Interviewer: The target is an N-acetyltransferase from the Bacteroidota/Chlorobiota group, and the sequence may be only one domain of it. Enzymes of this kind transfer an acetyl group from acetyl-CoA. The binder is an antibody Fv. H: marks its heavy chain and L: its light chain, and each is numbered straight through from its first residue.
Target sequence: MADYPIRNNPEKKRFELSLDGRIAFVDYILLPTRIIYTHTDVPPALEGRGVGSALARHVLDFAREQGLSVQPLCPFIASYMRRHREEYEDLLAPGFRI
Starting design: VH: QVQLVQSGAEVKKPGESVKVSCKASGYFFNIFKNHWVRQAPGQGLEWMGWIYASKGKTQYNEKFKGRVTITADKSTSTAYMELSSLRSEDTAVYYCARPVLGLAYWGQGTTVTVSS VL: DIQMTQSPSSLSASVGDRVTITCKASQNINTYLAWYQQKPGKAPKLLISSFISNYSGVPSRFSGSGSGTDFTLTISSLQPEDFATYFCQQSYSDPRTFGQGTKVEIK

Backbone model:
């Protein structure tokens, strides 16, 4: 699977994947021990190239690496967690289900 | 509140092993990595590795060439770091730490002295 | 491995001075950088994470800036309790690595 470079944009509070002059992203709200993923946008021109999955993996791995629980308000991230439950369900913030 | 309490100071001879414990106070020990960092006298900080107790996964700094083993007991919320084949340059303070956007919670440190 | 190089290795300053410490990564680490303060005989204390600007219990005189490879910790008006050693640390990839430290001493 191709590893796209993904960067954090703290000014815009989102993770970004730039490809072919387009930007796919996942918006977040950062709390002291929790990160909320609020919105995912994958431009139509980048669809079908694994960009959304790469973003989802990255933001969930980031949360694990940085010691944060996850609140997946974004349906795309929630769905990704459900499809990969064994890997990511342990990240869910207390009181949330996927 | 997350709190990390480490075992007491150790004096060892070269060639021996040391095992340092780190007891976490907290409900969610298994949902974050437990890191180990050491500091030789007058020196900087050196990352040794981590354990992710939920999955039993570990990562080690290759500098230690397989001499470090990190384990966890989820039932007691305790991580352990064992360093084998000790050398005098392993004399250091050994810390456990938990990340929250950087290593936010640290144990008090365990001094290990290796002398002939 | 990603090397982190701090500059300067040490400095002498007076209370009230503006202090700037830099940290350079050997490769792009985006914003995955944290700063620690350490006083003798104590564990390091996390001051700044590039993801959070208002850590509880950290005085507002401490600020961090930078992304990519070049990062700066600034103490806007040095206080007596700020004489310590400061470390940067990258969390972009394993092995995690620290800068060699910058000792801030009273002039």
């Amino acid at each position: 699977m191709a590893d796209y470079p993904i960067r954090n944009n703290p000014e815009k509070k989102r993770f970004e994947l730039s490809l072919d002059g387009r930007i796919a992203f996942v918006d977040y709200i950062l709390l002291p021990t929790r990160i909320i993923y609020t919105h995912t946008d994958v431009p139509p021109a980048l669809e079908g190239r694994g960009v959304g999955s790469a973003l989802a993996r990255h933001v969930l791995d980031f949360a694990r690496e940085q010691g944060l629980s996850v609140q997946p308000l974004c349906p795309f991230i929630a769905s990704y967690m459900r499809r990969h439950r064994e890997e990511y369900e342990d990240l869910l913030a207390p009181g949330f289900r996927i | 509140q997350v709190q990390l309490v480490q075992s007491g100071a150790e004096v060892k001879k070269p060639g021996e092993s040391v095992k340092v414990s780190c007891k976490a106070s907290g409900y969610f020990f298994n949902i974050f990595k437990n890191h180990w960092v050491r500091q030789a006298p007058g020196q900087g900080l050196e990352w040794m590795g981590w354990i992710y107790a939920s999955k039993g996964k570990t990562q080690y700094n290759e500098k230690f060439k397989g001499r470090v083993t990190i384990t966890a007991d989820k039932s007691t919320s305790t991580a352990y770091m064992e360093l084998s084949s000790l050398r005098s340059e392993d004399t250091a303070v050994y810390y456990c730490a938990r990340p929250v956007l950087g290593l936010a919670y640290w144990g008090q440190g365990t001094t290990v002295t290796v002398s002939s | 491995d990603i090397q982190m190089t701090q500059s300067p290795s040490s400095l002498s300053a007076s209370v009230g001075d503006r202090v700037t410490i830099t940290c350079k990564a050997s490769q792009n680490i985006n914003t995955y950088l944290a700063w620690y303060q350490q006083k003798p005989g104590k564990a390091p204390k996390l001051l700044i994470s590039s993801f959070i600007s208002n850590y509880s219990g950290v005085p507002s005189r401490f600020s961090g800036s930078g992304s990519g490879t070049d990062f700066t910790l600034t103490i806007s008006s040095l206080q007596p309790e700020d004489f310590a050693t400061y470390f940067c640390q990258q969390s972009y990839s394993d092995p995690r690595t620290f800068g060699q430290g910058t000792k801030v001493e009273i002039k």
How does this design sit on the target?

Designer: In the model, both chains share the surface. H:Leu101 packs on target Leu30, Gln66 and Leu68, and pairs backbone to backbone with Gln66. H:Pro99 also packs on Gln66. H:Tyr52, H:Ser54 and H:Lys55 hydrogen-bond around target Arg64, Glu86 and Asp90. On the light chain, L:Asn30 and L:Thr31 meet the strand at Arg7 and Asn8, while L:Tyr32 and L:Phe51 pack on Phe62. H:Lys33 and L:Arg96 form salt bridges with Glu65, though L:Asp94 brings a like charge close to it.

Interviewer: How firm is all this?

Designer: It is all calculation: a structure prediction model supplies the poses, and its interface score, not a laboratory assay, decides whether a substitution counts as better or worse.

Interviewer: Trial 1 is H:P99E, in the third heavy-chain loop. What does the proline do?

Designer: It packs on target Gln66. With glutamate there, the design is predicted to bind worse, so the reference stays as it is. The new side chain has no reliable placement. Perhaps a charged chain is a poor replacement for a compact, nonpolar one here.

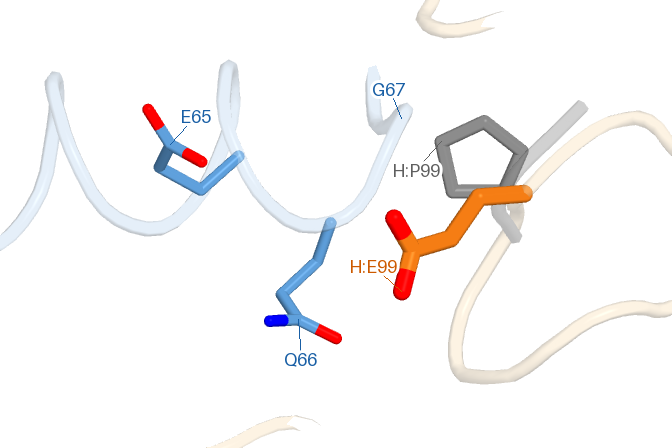
H:P99E with target Glu65, Gln66 and Gly67; the old side chain is gray, the new one orange and the target's residues blue. In every panel, a dashed line is a polar contact in that particular model; some don't hold up in repeat predictions, and the text doesn't count them.

Interviewer: Trial 2 reverses the charge at the same place: H:P99R. Does the arginine find a partner in Glu65?

Designer: The starting point is the same proline contact with Gln66. Arginine also underperforms in silico, and the reference is unchanged. Its position can't be trusted either, so no pairing with Glu65 can be claimed. Since both charges fail, the loss of the nonpolar proline is a likelier culprit than the sign of the charge.

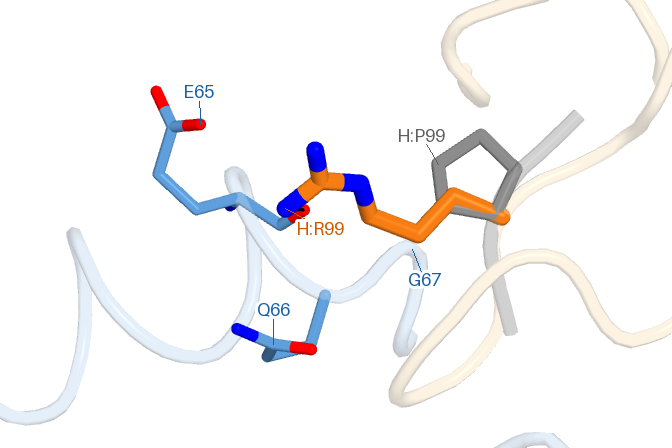
H:P99R beside target Glu65, Gln66 and Gly67.

Interviewer: Trial 3 is H:L101M, one nonpolar side chain for another.

Designer: The leucine packs on Leu30, Gln66 and Leu68. Methionine is predicted to be deleterious, and leucine stays. Yet methionine keeps all those contacts and the backbone pairing, and adds Phe62. What disappears is on the light chain: the hydrogen bonds from L:Asn30 and L:Thr31 to Asn8. That may be the cost, but the local contacts don't explain the result.

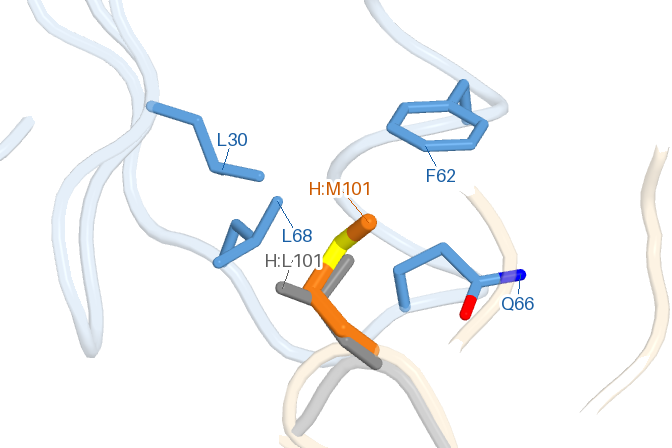
H:L101M and target residues Leu30, Phe62, Gln66 and Leu68.

Interviewer: Trial 4 moves to the first light-chain loop with L:N30D, which adds a negative charge.

Designer: The asparagine packs on target Arg7 and hydrogen-bonds to the backbone of Asn8. Aspartate is predicted to bind better, and it becomes part of the reference. The listed contacts are the same as before, so the gain probably comes from charge: aspartate is negative and Arg7 is positive.

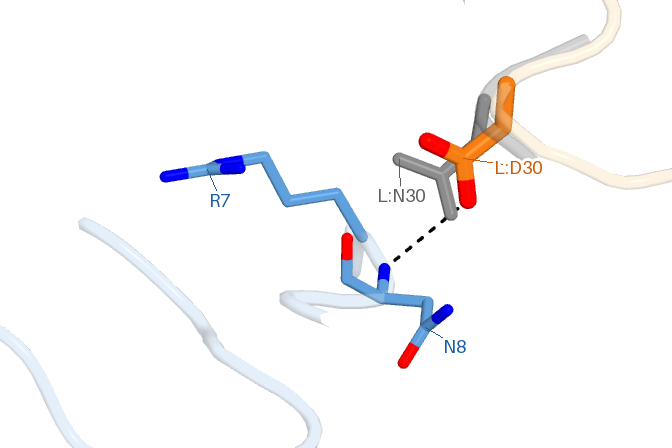
L:N30D facing target Arg7 and Asn8.

Interviewer: Trial 5 is H:K55N, in the second heavy-chain loop.

Designer: In the new reference, the lysine hydrogen-bonds to the backbone of Glu86 and packs on Glu87. Asparagine is predicted to bind worse, so lysine remains. The shorter side chain has no lasting contact with the target. It also gives up a positive charge beside Glu86, Glu87 and Asp90, which fits the loss.

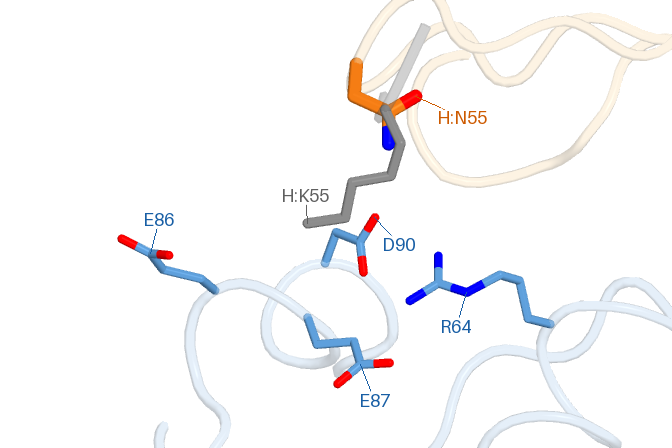
H:K55N near target Arg64, Glu86, Glu87 and Asp90.

Interviewer: Trial 6 returns to the leucine with H:L101I. The two side chains have the same atoms, branched differently.

Designer: In this reference the leucine also reaches Phe62, besides Leu30, Gln66 and Leu68. Isoleucine falls far behind in silico, and the reference holds. The backbone pairing with Gln66 survives, as does packing on Leu30 and Leu68, but Phe62 and Gln66 are no longer packed, and L:Thr31 loses Pro10. The shape of the side chain seems to matter here, not just its greasiness.

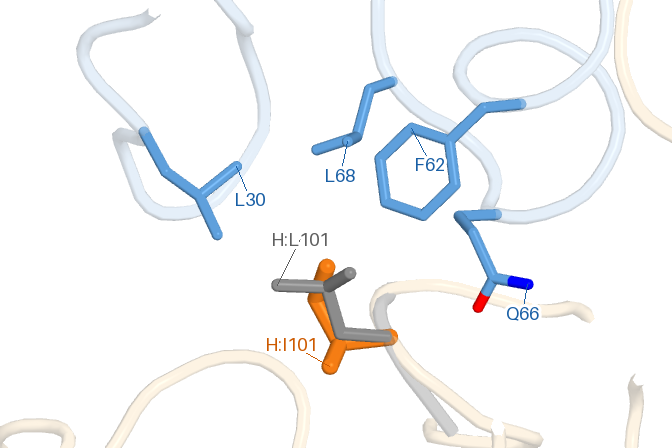
H:L101I with target Leu30, Phe62, Gln66 and Leu68.

Interviewer: Trial 7 trims the same residue to a stub: H:L101A.

Designer: The same leucine contacts are at stake. Alanine is predicted to be strongly deleterious, and leucine stays again. The model doesn't place the alanine reliably, so its contacts can't be read. Most simply, it is too small to cover the nonpolar surface that leucine covers.

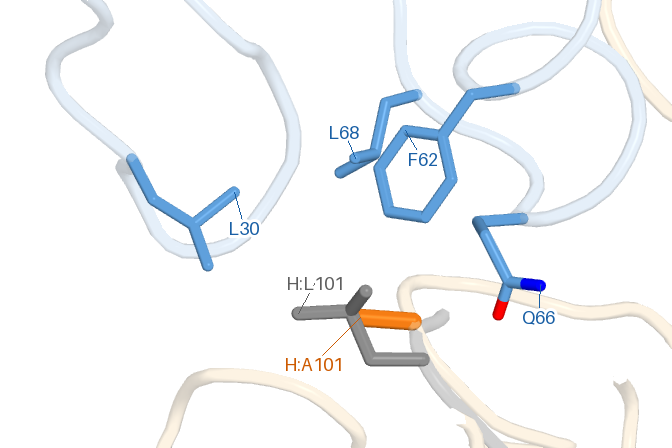
H:L101A at target Leu30, Phe62, Gln66 and Leu68.

Interviewer: Trial 8 makes two substitutions in one light-chain loop, L:D30Y and L:Y32M.

Designer: L:Asp30 packs on Arg7 and hydrogen-bonds to the backbone of Asn8, while L:Tyr32 packs on Phe62. The pair is predicted to bind far worse and is dropped. Neither new side chain has a dependable position. The change removes a negative charge near Arg7 and an aromatic ring near Phe62. Either could hurt, and this trial can't separate them.

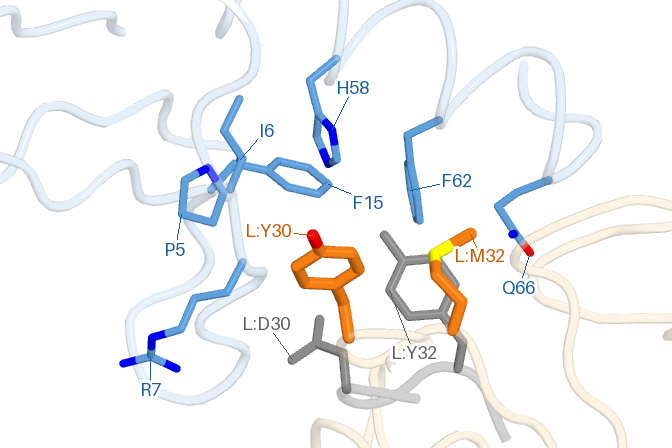
L:D30Y and L:Y32M among target residues Pro5, Ile6, Arg7, Phe15, His58, Phe62 and Gln66.

Interviewer: Trial 9 is also a pair: H:K33L, which gives up a charge, and L:F51W, which enlarges a ring.

Designer: H:Lys33 holds its salt bridge with Glu65, and L:Phe51 packs on Asn8, Phe15 and Phe62. Together the substitutions outperform the reference in silico, and both are carried forward. H:Leu33 now packs on Glu65, and L:Trp51 on Phe62 and Gln66. The salt bridge from L:Arg96 to Glu65 and the bond from L:Thr31 to Asn8 are gone, so the contacts don't plainly explain the gain. Tryptophan's larger aromatic surface may help, but the credit can't be divided.

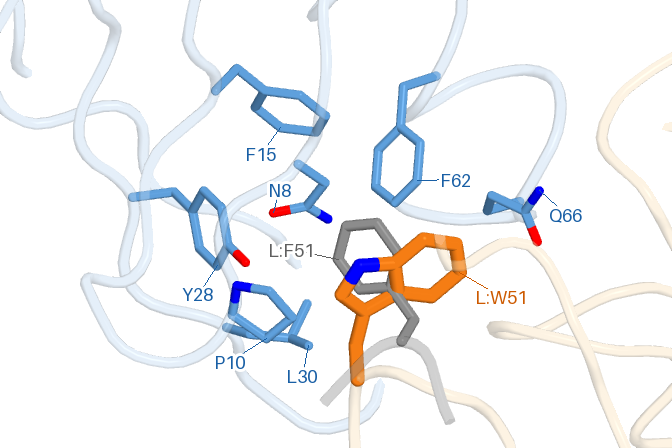
L:F51W with target Asn8, Pro10, Phe15, Tyr28, Leu30, Phe62 and Gln66.

Interviewer: Trial 10 is L:Y32V, on its own this time.

Designer: The tyrosine now hydrogen-bonds to His58 as well as packing on Phe62. Valine is predicted to bind far worse, so tyrosine stays. It only grazes Phe62 and Gln66. New contacts from L:Thr31 and L:Trp51 don't make up for it. Valine has neither the ring nor the hydroxyl, which probably accounts for much of the drop.

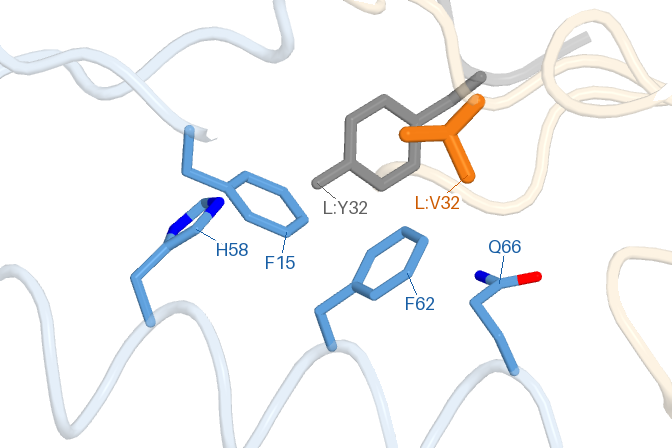
L:Y32V near target Phe15, His58, Phe62 and Gln66.

Interviewer: Trial 11 pairs H:F32L with H:S54A.

Designer: H:Phe32 packs on Gly67 and Leu68, and H:Ser54 hydrogen-bonds to Asp90. The double change underperforms in silico, and the reference stands. Leucine finds no steady contact, alanine lies only lightly against Asp90, and H:Arg98 loses its bond to the backbone of Gly67. A lost ring and a lost hydroxyl are both plausible causes, with no way to rank them.

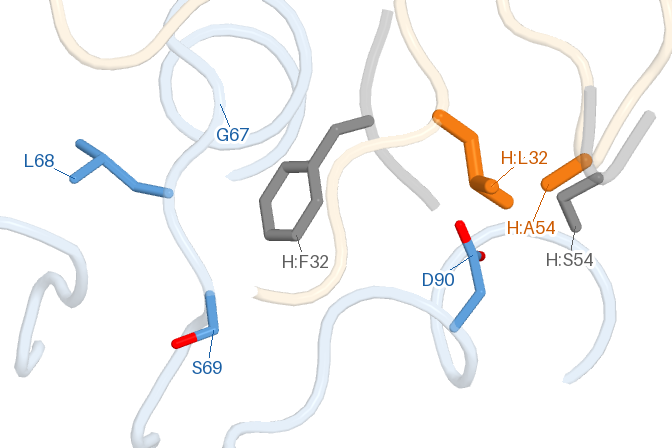
H:F32L and H:S54A beside target Gly67, Leu68, Ser69 and Asp90.

Interviewer: Trial 12 combines H:P99F with L:W51Y, so one ring arrives and another shrinks.

Designer: H:Pro99 packs on Gln66, and L:Trp51 on Phe62 and Gln66. The combination is predicted to be deleterious, and neither change is kept. Phenylalanine still packs on Gln66. The new tyrosine keeps Phe62 and gains Asn8 and Leu30, but leaves Gln66. Elsewhere, H:Lys55 gains a salt bridge with Asp90, while H:Arg98 loses Gly67 and H:Leu101 loses Phe62. With gains and losses mixed, the contacts give no clear reason.

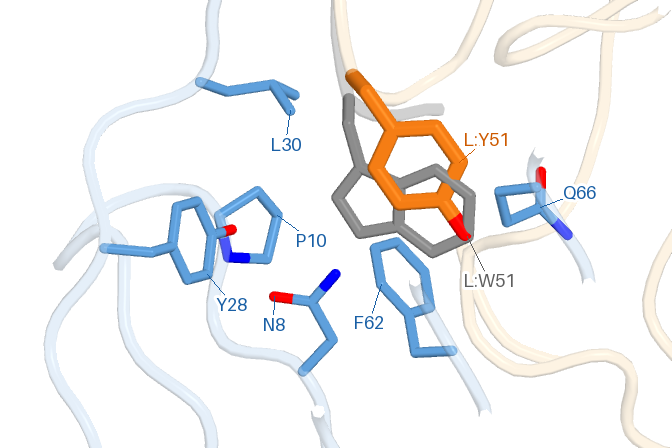
L:W51Y with target Asn8, Pro10, Tyr28, Leu30, Phe62 and Gln66.

Interviewer: Trial 13 is L:T31Y, a much larger side chain.

Designer: The threonine packs on Pro10. Tyrosine is predicted to bind far worse, and threonine stays. It still packs on Pro10, but the neighboring L:Tyr32 loses its hydrogen bond to His58. The added bulk may disturb that neighbor.

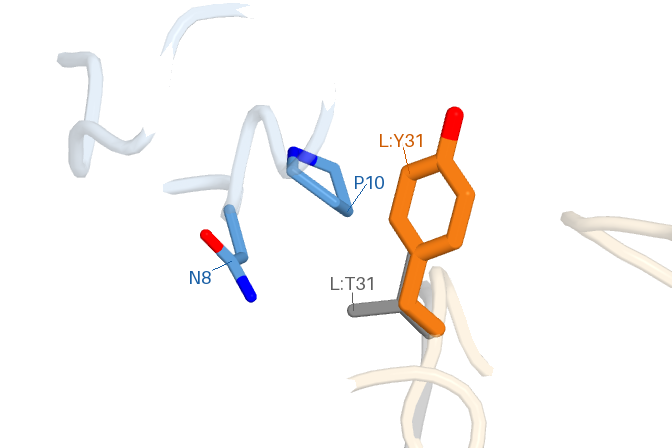
L:T31Y at target Asn8 and Pro10.

Interviewer: Trial 14 changes two aromatic residues, L:Y32L and L:W51A.

Designer: L:Tyr32 bonds to His58 and packs on Phe62, and L:Trp51 packs on Phe62 and Gln66. The pair falls far short of the reference in silico and is discarded. Leucine makes only glancing contact and alanine none that lasts. Bonds from L:Asp30 to Asn8 and from L:Ser91 to Gln66 go too. Losing two rings beside Phe62 fits the large drop, though the shares are unknown.

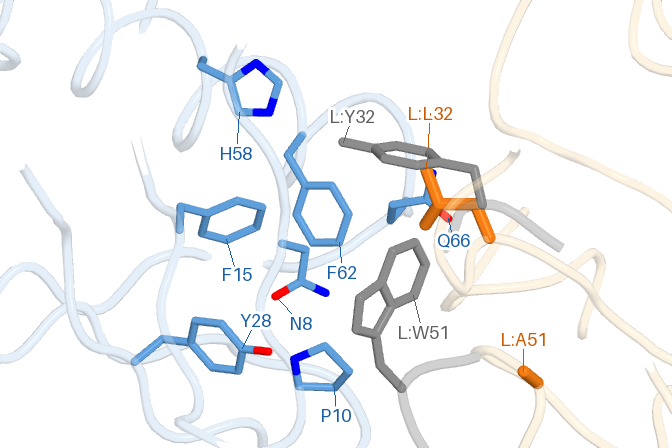
L:Y32L and L:W51A around target Asn8, Pro10, Phe15, Tyr28, His58, Phe62 and Gln66.

Interviewer: Trial 15 tries a smaller, polar change at the threonine: L:T31N.

Designer: Again the old contact is with Pro10. Asparagine is predicted to be strongly deleterious, so the reference keeps threonine. The Pro10 contact remains, but L:Asp30 loses its bond to the backbone of Asn8. As with tyrosine, a neighbor's contact suffers. That hardly explains so large an effect.

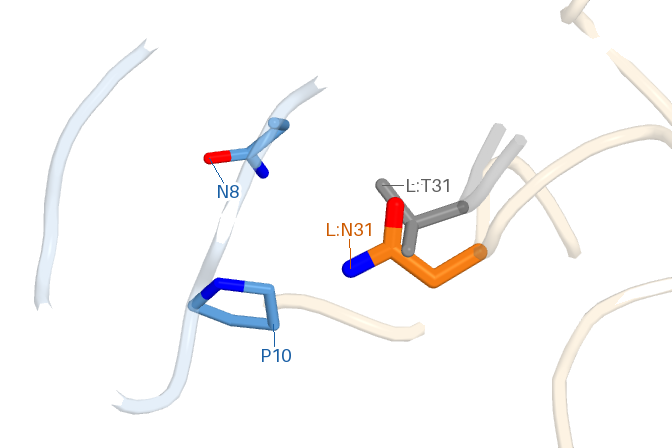
L:T31N near target Asn8 and Pro10.

Interviewer: Trial 16 joins H:K55N, seen before, to L:Y32E.

Designer: H:Lys55 bonds to the backbone of Glu86, and L:Tyr32 to His58 while packing on Phe62. The pair is predicted to bind far worse, and both original residues stay. Neither new side chain is placed reliably. Asparagine was already unfavorable alone, and glutamate swaps a ring for a charge beside Phe62, but their separate shares are unknown.

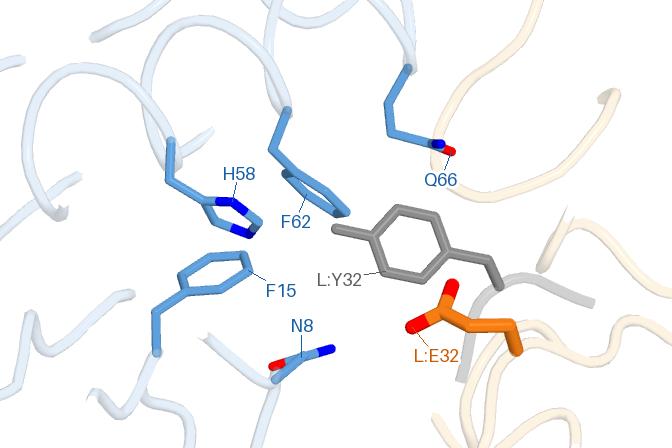
L:Y32E with target Asn8, Phe15, His58, Phe62 and Gln66.

Interviewer: Trial 17 is H:I31H, in the first heavy-chain loop.

Designer: The isoleucine packs on Asp90. Histidine is predicted to be beneficial and joins the reference. It still packs on Asp90 and adds a hydrogen bond to that residue's backbone. A polar ring probably suits this acidic neighborhood better than a purely greasy chain.

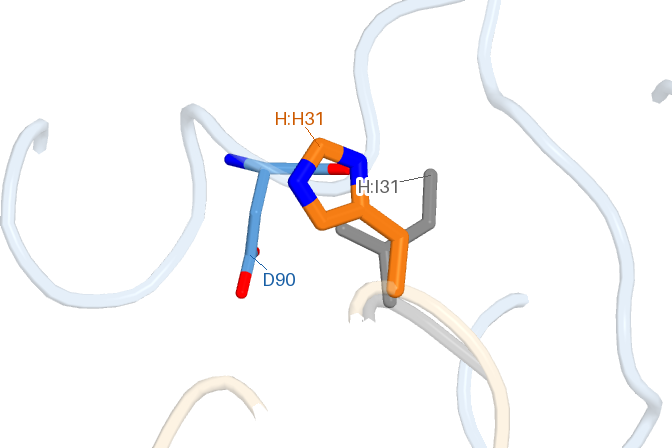
H:I31H against target Asp90.

Interviewer: Trial 18 is L:Y32Q, polar but uncharged.

Designer: The tyrosine still bonds to His58 and packs on Phe62. Glutamine is predicted to bind worse, and tyrosine stays. It merely skims Phe62 and Gln66. L:Thr31 and L:Trp51 gain hydrogen bonds to Asn8, but L:Trp51 stops packing on Gln66. Polarity alone doesn't seem to replace an aromatic ring.

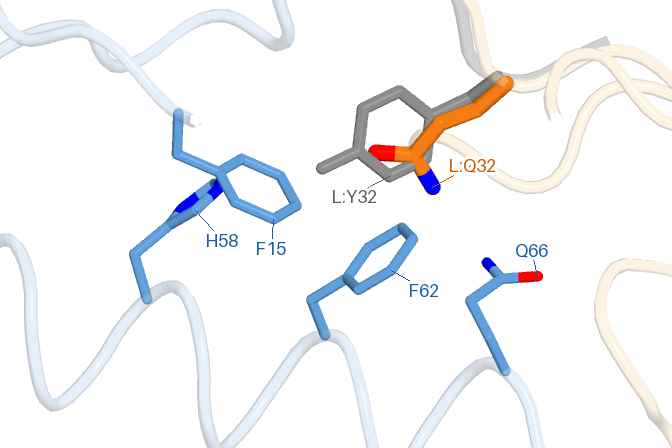
L:Y32Q beside target Phe15, His58, Phe62 and Gln66.

Interviewer: Where does that leave the design?

Designer: The overall best is the reference from trial 17, with H:I31H, H:K33L, L:N30D and L:F51W. It is predicted to bind far better than the start, and its modelled interface is confident. Whether it binds in reality is unknown.
Best design: VH: QVQLVQSGAEVKKPGESVKVSCKASGYFFNHFLNHWVRQAPGQGLEWMGWIYASKGKTQYNEKFKGRVTITADKSTSTAYMELSSLRSEDTAVYYCARPVLGLAYWGQGTTVTVSS VL: DIQMTQSPSSLSASVGDRVTITCKASQNIDTYLAWYQQKPGKAPKLLISSWISNYSGVPSRFSGSGSGTDFTLTISSLQPEDFATYFCQQSYSDPRTFGQGTKVEIK

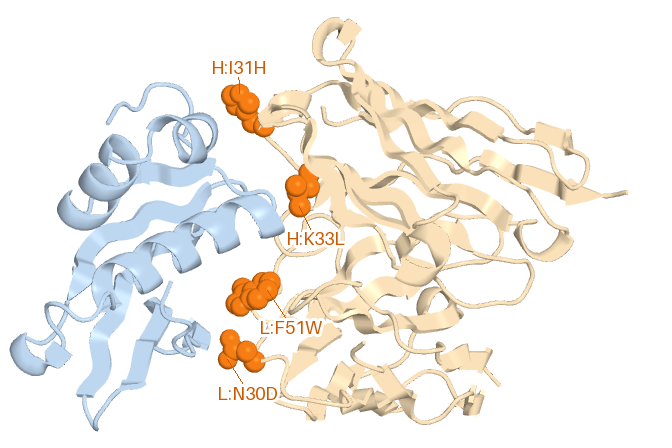
The whole final complex, with the target pale blue, the binder pale orange and the side chains that differ from the start as orange spheres.

Interviewer: So what does this target want from a binder?

Designer: The predictions favor a nonpolar center with polar and charged contacts around it. At H:101, keep leucine: methionine, isoleucine and alanine all do worse, even when the backbone pairing with Gln66 survives. At L:32, keep tyrosine, which offers Phe62 a ring and His58 a hydrogen bond. Valine and glutamine fail alone, and methionine, leucine and glutamate fail in pairs.

Around Glu86, Glu87 and Asp90, the predictions favor a long, positive lysine at H:55 and histidine at H:31. Beside Arg7, they favor a negative aspartate at L:30. Threonine at L:31 looks hard to replace, for reasons the contacts leave open.

At H:99, avoid charge. Phenylalanine also did worse, but only alongside L:W51Y. Leucine at H:33 and tryptophan at L:51 are favored as a pair, with no proof that each helps. H:Phe32 and H:Ser54 are worth keeping together, since only their joint replacement was tried.